The target is a CdiI immunity protein domain-containing protein from Luteimonas.

Target sequence: MSDFPALRNFLSAYFHQDWAVEHDTPGAVVDYFVEGESALQVAQLRDEIARLLEQGLDEDELAGQVRDLGSEYDPSLDGGNYQEWLRDIEERLTA

Starting minibinder: NEENLTEEEREERREQLQIKNTIQRIIERKLKEYLKVKKLAEETGDEKLIKLKKKIRLIVFDYIKHLKKLVEKWGFEDDSIEKIEEILNQ

All structures and binding effects here are computed predictions, and none is a laboratory measurement.

Problem. In the binder's first helix, Lys30 packs against the target's Tyr32. What follows from changing lysine 30 to isoleucine?

Solution. The change is predicted to weaken binding greatly, so the starting design remains the current lead. No reliable bound arrangement emerges, leaving the cause unclear.

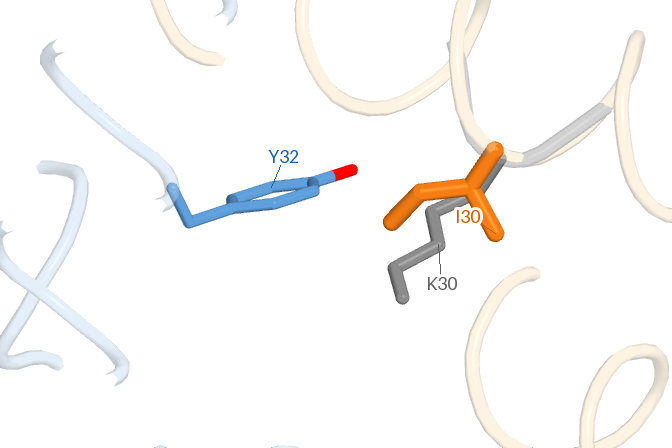
Lysine 30 to isoleucine, overlaid on the earlier pose near Tyr32, with the old side chain gray, the new one orange and target residues blue. In every panel, a dashed line is a polar contact in that particular model; only those that persist from model to model count as bonds in the text.

Problem. In the binder's second helix, Lys55 grazes the target's Val21, while Tyr63 packs and hydrogen-bonds with the target's His16 and Glu22. How does lysine 55 to leucine with tyrosine 63 to glutamate fare?

Solution. This is a far poorer predicted binder, with no dependable pose. A glutamate could repel the target's Glu22, though neither change is tested alone.

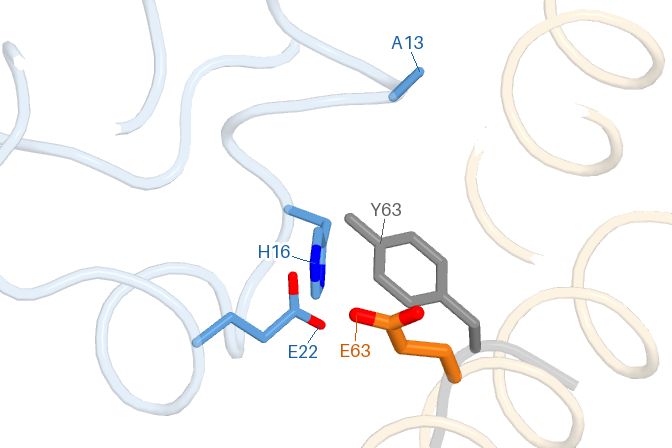
Tyrosine 63 to glutamate, overlaid on the earlier pose near the target's Ala13, His16 and Glu22.

Problem. The binder's Lys53 (second helix) and Ser80 (third) make no lasting target contact. What about lysine 53 to isoleucine with serine 80 to lysine?

Solution. Predicted binding is about the same, probably because the replacements also stay clear of the target. Neither is kept.

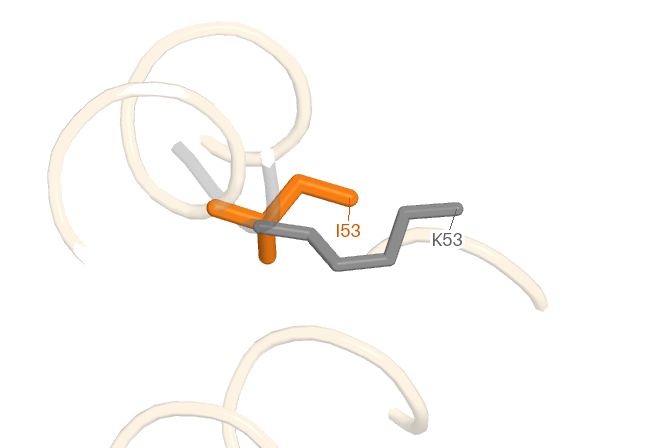
Lysine 53 to isoleucine, with no target residue close enough to show.

Problem. Glu7, early in the binder's first helix, has no steady target partner. Does glutamate 7 to arginine matter?

Solution. Predicted binding hardly moves, and the current lead stands. Arginine finds no partner either, which likely makes the charge reversal harmless.

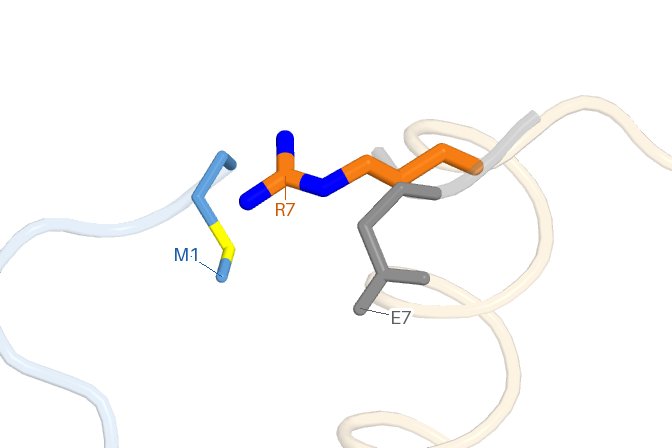
Glutamate 7 to arginine, near the target's Met1.

Problem. The binder's Gln18, in the first helix, rests on the target's Asn9, and its Tyr63 engages His16 and Glu22. What do glutamine 18 to phenylalanine and tyrosine 63 to histidine do together?

Solution. They are predicted to strengthen binding greatly, and this variant becomes the current lead. Phe18 spans the target's Asn9 and Gln41. His63 packs on His16 and Glu22, hydrogen-bonding only to the latter. The binder's Lys65 gains a salt bridge to the target's Asp18, while its Arg29 loses a hydrogen bond to Tyr14. Broader coverage at 18 and a compact donor at 63 may both help, but their shares cannot be separated.

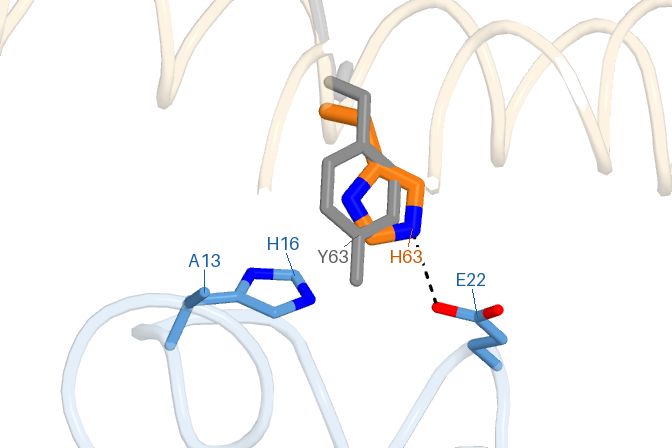
Tyrosine 63 to histidine, with the target's Ala13, His16 and Glu22.

Problem. Besides Phe18's packing, the binder's second-helix His66 touches the target's Ala13 and His16 and hydrogen-bonds to Ser12's backbone. What comes of phenylalanine 18 to valine with histidine 66 to tyrosine?

Solution. The variant is a poorer predicted binder and is dropped. Val18 misses the target's Gln41, Tyr66 keeps the hydrogen bond but leaves Ala13, and the salt bridge to Asp18 disappears. Either change could be loosening the fit.

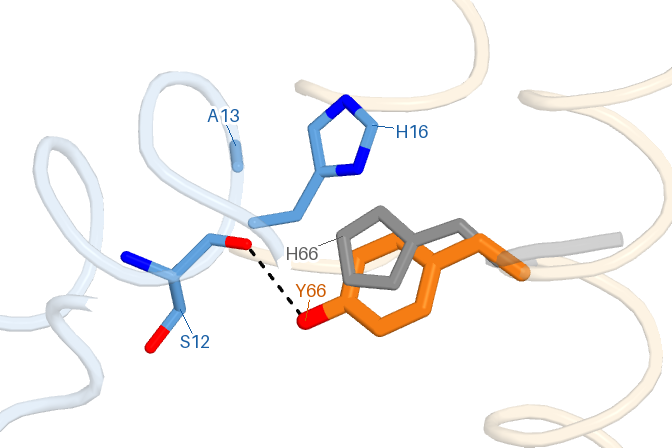
Histidine 66 to tyrosine, with the target's Ser12, Ala13 and His16.

Problem. In the current lead, Lys30 packs on the target's Tyr32 and Glu22, forming a salt bridge with the latter. How does lysine 30 to serine compare?

Solution. It is predicted to weaken binding sharply. Serine only brushes Tyr32, and the binder's Asp62 now lies near the target's like-charged Glu22. Losing a positive charge between these acids may contribute.

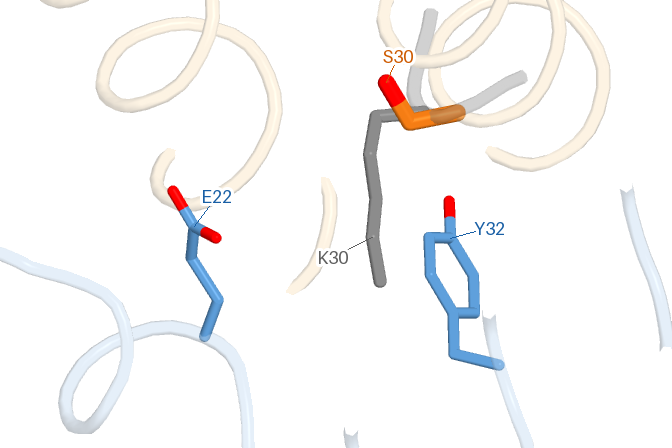
Lysine 30 to serine, with the target's Glu22 and Tyr32.

Problem. The binder's first-helix Ile26 sits against the target's Ala13 and Tyr14. What is the effect of isoleucine 26 to valine?

Solution. A much poorer predicted binder results. Valine retains Tyr14 but loses Ala13, as does the binder's His66. Removing a single carbon apparently leaves a gap in a snug hydrophobic patch.

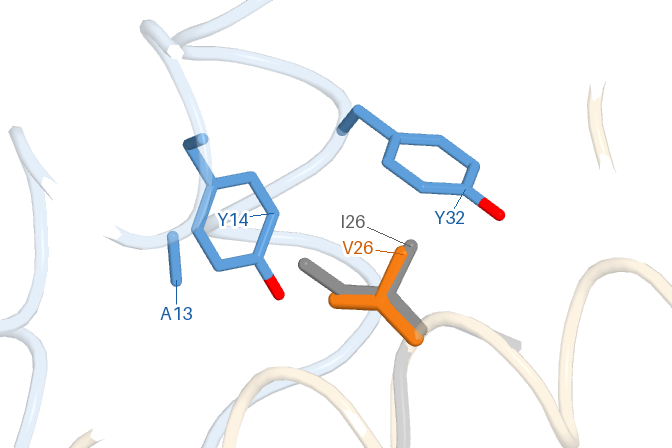
Isoleucine 26 to valine, with the target's Ala13, Tyr14 and Tyr32.

Problem. On the binder's first helix, Glu11 packs on the target's Met1 and hydrogen-bonds to its backbone, while Ile23 covers Ala13. What happens with glutamate 11 to aspartate and isoleucine 23 to threonine?

Solution. The pair is predicted to weaken binding severely. Asp11 preserves the Met1 contacts, but Thr23 scarcely reaches Ala13, which the binder's His66 also leaves. The smaller, more polar threonine is the likelier cause, though it is not tested alone.

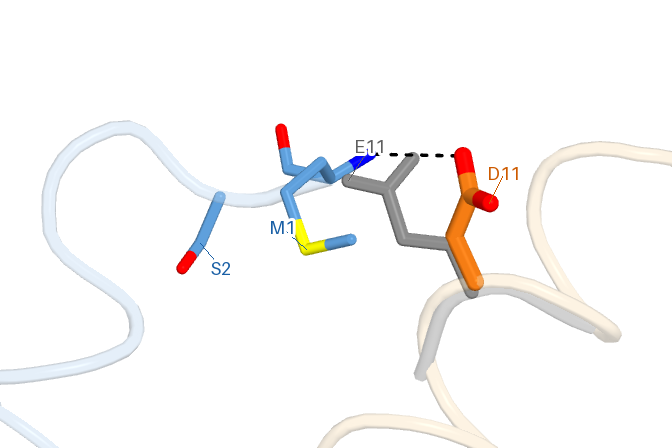
Glutamate 11 to aspartate, with the target's Met1 and Ser2.

Problem. Along that helix, the binder's Glu15 hydrogen-bonds to the target's Ser2 and pairs with Arg8. The binder's Arg29 packs on Tyr32 and Gly36 and hydrogen-bonds to Tyr32's backbone. How does glutamate 15 to valine with arginine 29 to histidine perform?

Solution. It is a far poorer predicted binder, so the current lead stays. With no trustworthy pose, the contacts cannot show which change is responsible.

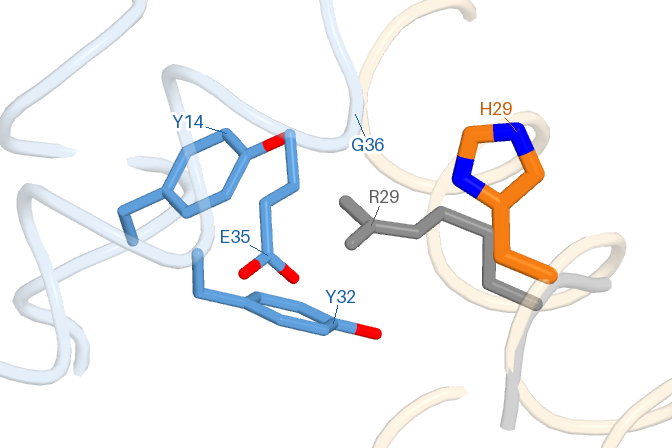
Arginine 29 to histidine, with the target's Tyr14, Tyr32, Glu35 and Gly36.

Problem. The binder's Glu11 still packs and hydrogen-bonds with the target's Met1. What does glutamate 11 to leucine do?

Solution. Predicted binding is essentially unchanged, and leucine is not adopted. It packs on Met1 without the hydrogen bond, suggesting that this bond contributes little.

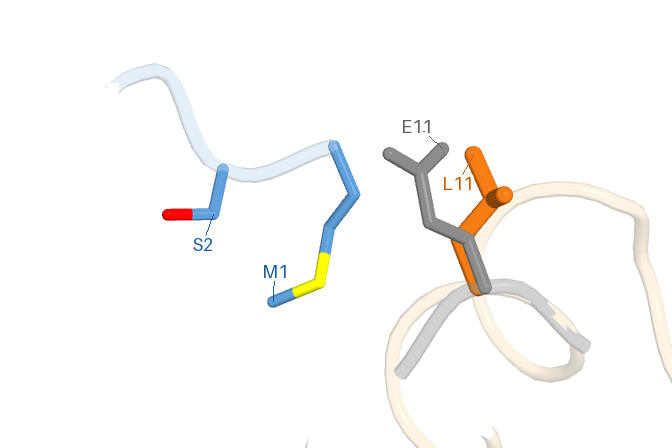
Glutamate 11 to leucine, with the target's Met1 and Ser2.

Problem. Asp62, on the binder's second helix, lies against the target's Asp18. What follows from aspartate 62 to leucine?

Solution. This change is predicted to strengthen binding and joins the current lead. Leucine packs on the target's Asp18 and Val21, although the binder's His63 loses its packing on Glu22. Relief of charge repulsion and added hydrophobic contact probably explain the gain.

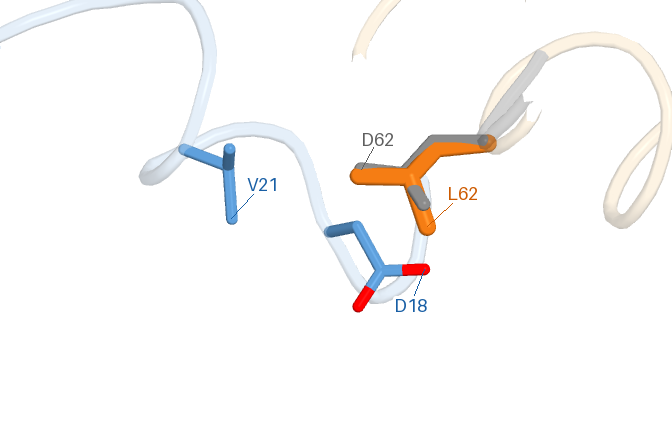
Aspartate 62 to leucine, with the target's Asp18 and Val21.

Problem. The binder's Phe18 touches the target's Asn9 and Gln41, and its Lys30 engages Glu22 and Tyr32. How does phenylalanine 18 to tyrosine with lysine 30 to valine fare?

Solution. Predicted binding stays about level, and neither change is kept. Tyr18 loses Gln41, and Val30 only skims its partners. This tolerance is unexpected after serine and isoleucine. With Asp62 gone, the positive charge may matter less, but the accompanying change clouds that inference.

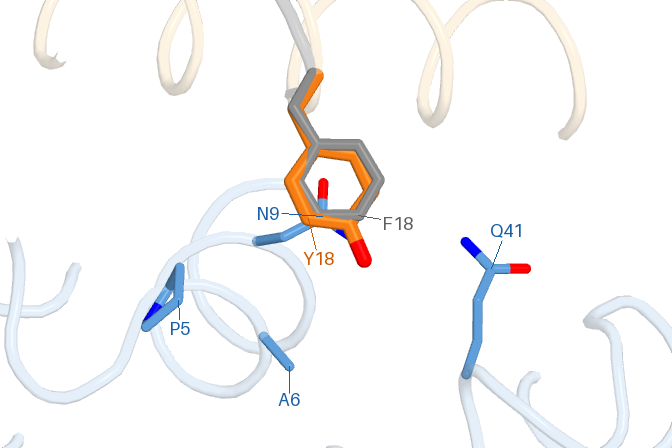
Phenylalanine 18 to tyrosine, with the target's Pro5, Ala6, Asn9 and Gln41.

Problem. The binder's Glu15 bonds with the target's Ser2 and Arg8, close to where Phe18 meets Asn9 and Gln41. What about glutamate 15 to valine with phenylalanine 18 to tyrosine?

Solution. The variant is a comparable predicted binder and is set aside. Val15 packs on Arg8, and Tyr18 keeps only Asn9. The binder's Glu12 takes over the salt bridge to Arg8, perhaps compensating.

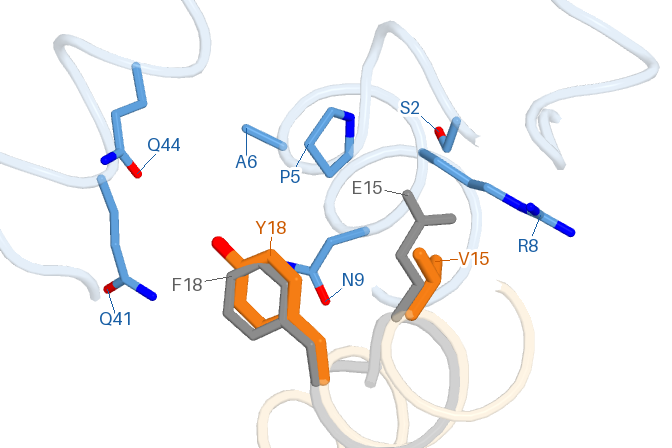
Glutamate 15 to valine and phenylalanine 18 to tyrosine, with the target's Ser2, Pro5, Ala6, Arg8, Asn9, Gln41 and Gln44.

Problem. The binder's Glu11 rests on the target's Met1, and its Arg29 engages Tyr32 and Gly36. What results from glutamate 11 to asparagine with arginine 29 to alanine?

Solution. Little shifts in predicted binding, and the current lead holds. Asn11 stays on Met1, Ala29 makes no lasting contact, and the binder's Glu12 pairs with the target's Arg8. Arg29 seems dispensable here, so the earlier decline with valine 15 and histidine 29 may reflect the histidine, the combination or the older lead.

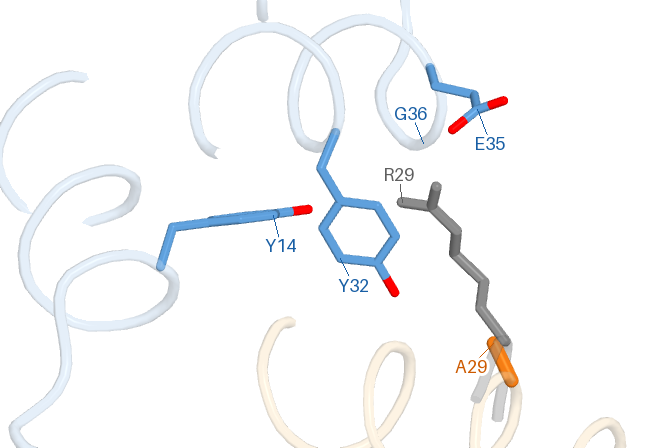
Arginine 29 to alanine, with the target's Tyr14, Tyr32, Glu35 and Gly36.

Problem. The binder's Glu15 bonds with the target's Ser2 and Arg8, and its first-helix Arg25 forms a salt bridge with Glu37. How does glutamate 15 to tyrosine with arginine 25 to methionine compare?

Solution. Predicted binding is similar, and the changes are not retained. Tyr15 packs on the target's Pro5, while Met25 grazes Tyr14, Gly36 and Glu37. The binder's Glu12 again pairs with Arg8, possibly offsetting the lost salt bridges.

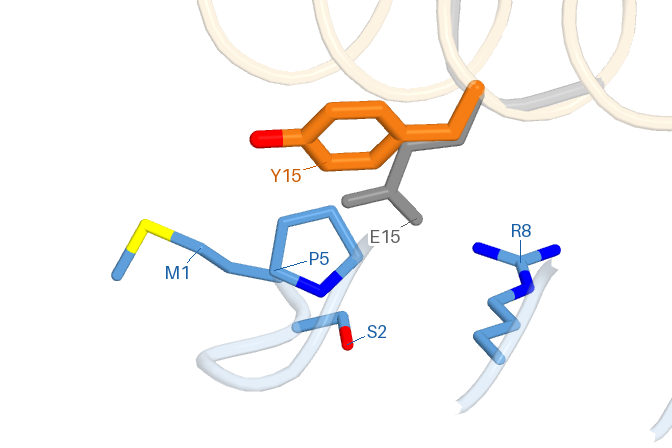
Glutamate 15 to tyrosine, with the target's Met1, Ser2, Pro5 and Arg8.

The best design carries glutamine 18 to phenylalanine, aspartate 62 to leucine and tyrosine 63 to histidine. It is a far better predicted binder than the start, with a confidently modelled interface.

Final sequence: NEENLTEEEREERREQLFIKNTIQRIIERKLKEYLKVKKLAEETGDEKLIKLKKKIRLIVFLHIKHLKKLVEKWGFEDDSIEKIEEILNQ

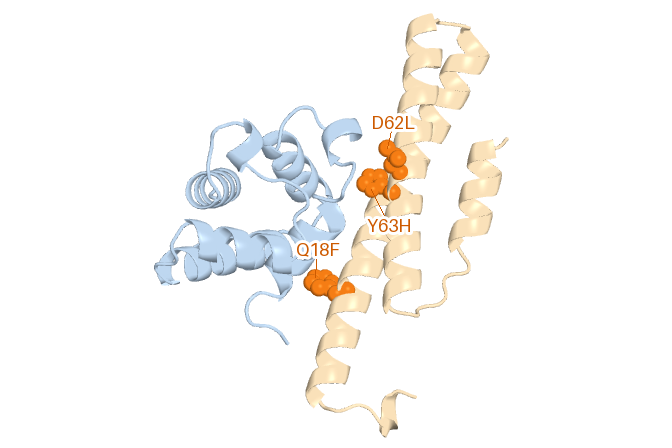
The final complex, with the target pale blue, the binder pale orange and changed side chains as orange spheres.

For this target, the predictions favor full-sized hydrophobic side chains over Ala13 and Tyr14, supplied by the binder's Ile26 and probably Ile23. Beside them, the binder's Ile19 and Thr22 contact the target's Asn9, though neither was varied. An aromatic ring at binder position 18 paired with histidine at 63 is also favored, as is leucine at 62 against the target's Asp18 and Val21. His66, bonded to the target's Ser12 backbone, is worth retaining, and lysine is the safest choice at 30, although valine is tolerated in a variant carrying Leu62.

Binder positions 11, 15, 25 and 29 accept some substitutions without predicted gain. The predictions argue against shrinking the side chains over the target's Ala13 and against placing acidic residues opposite its Asp18 and Glu22.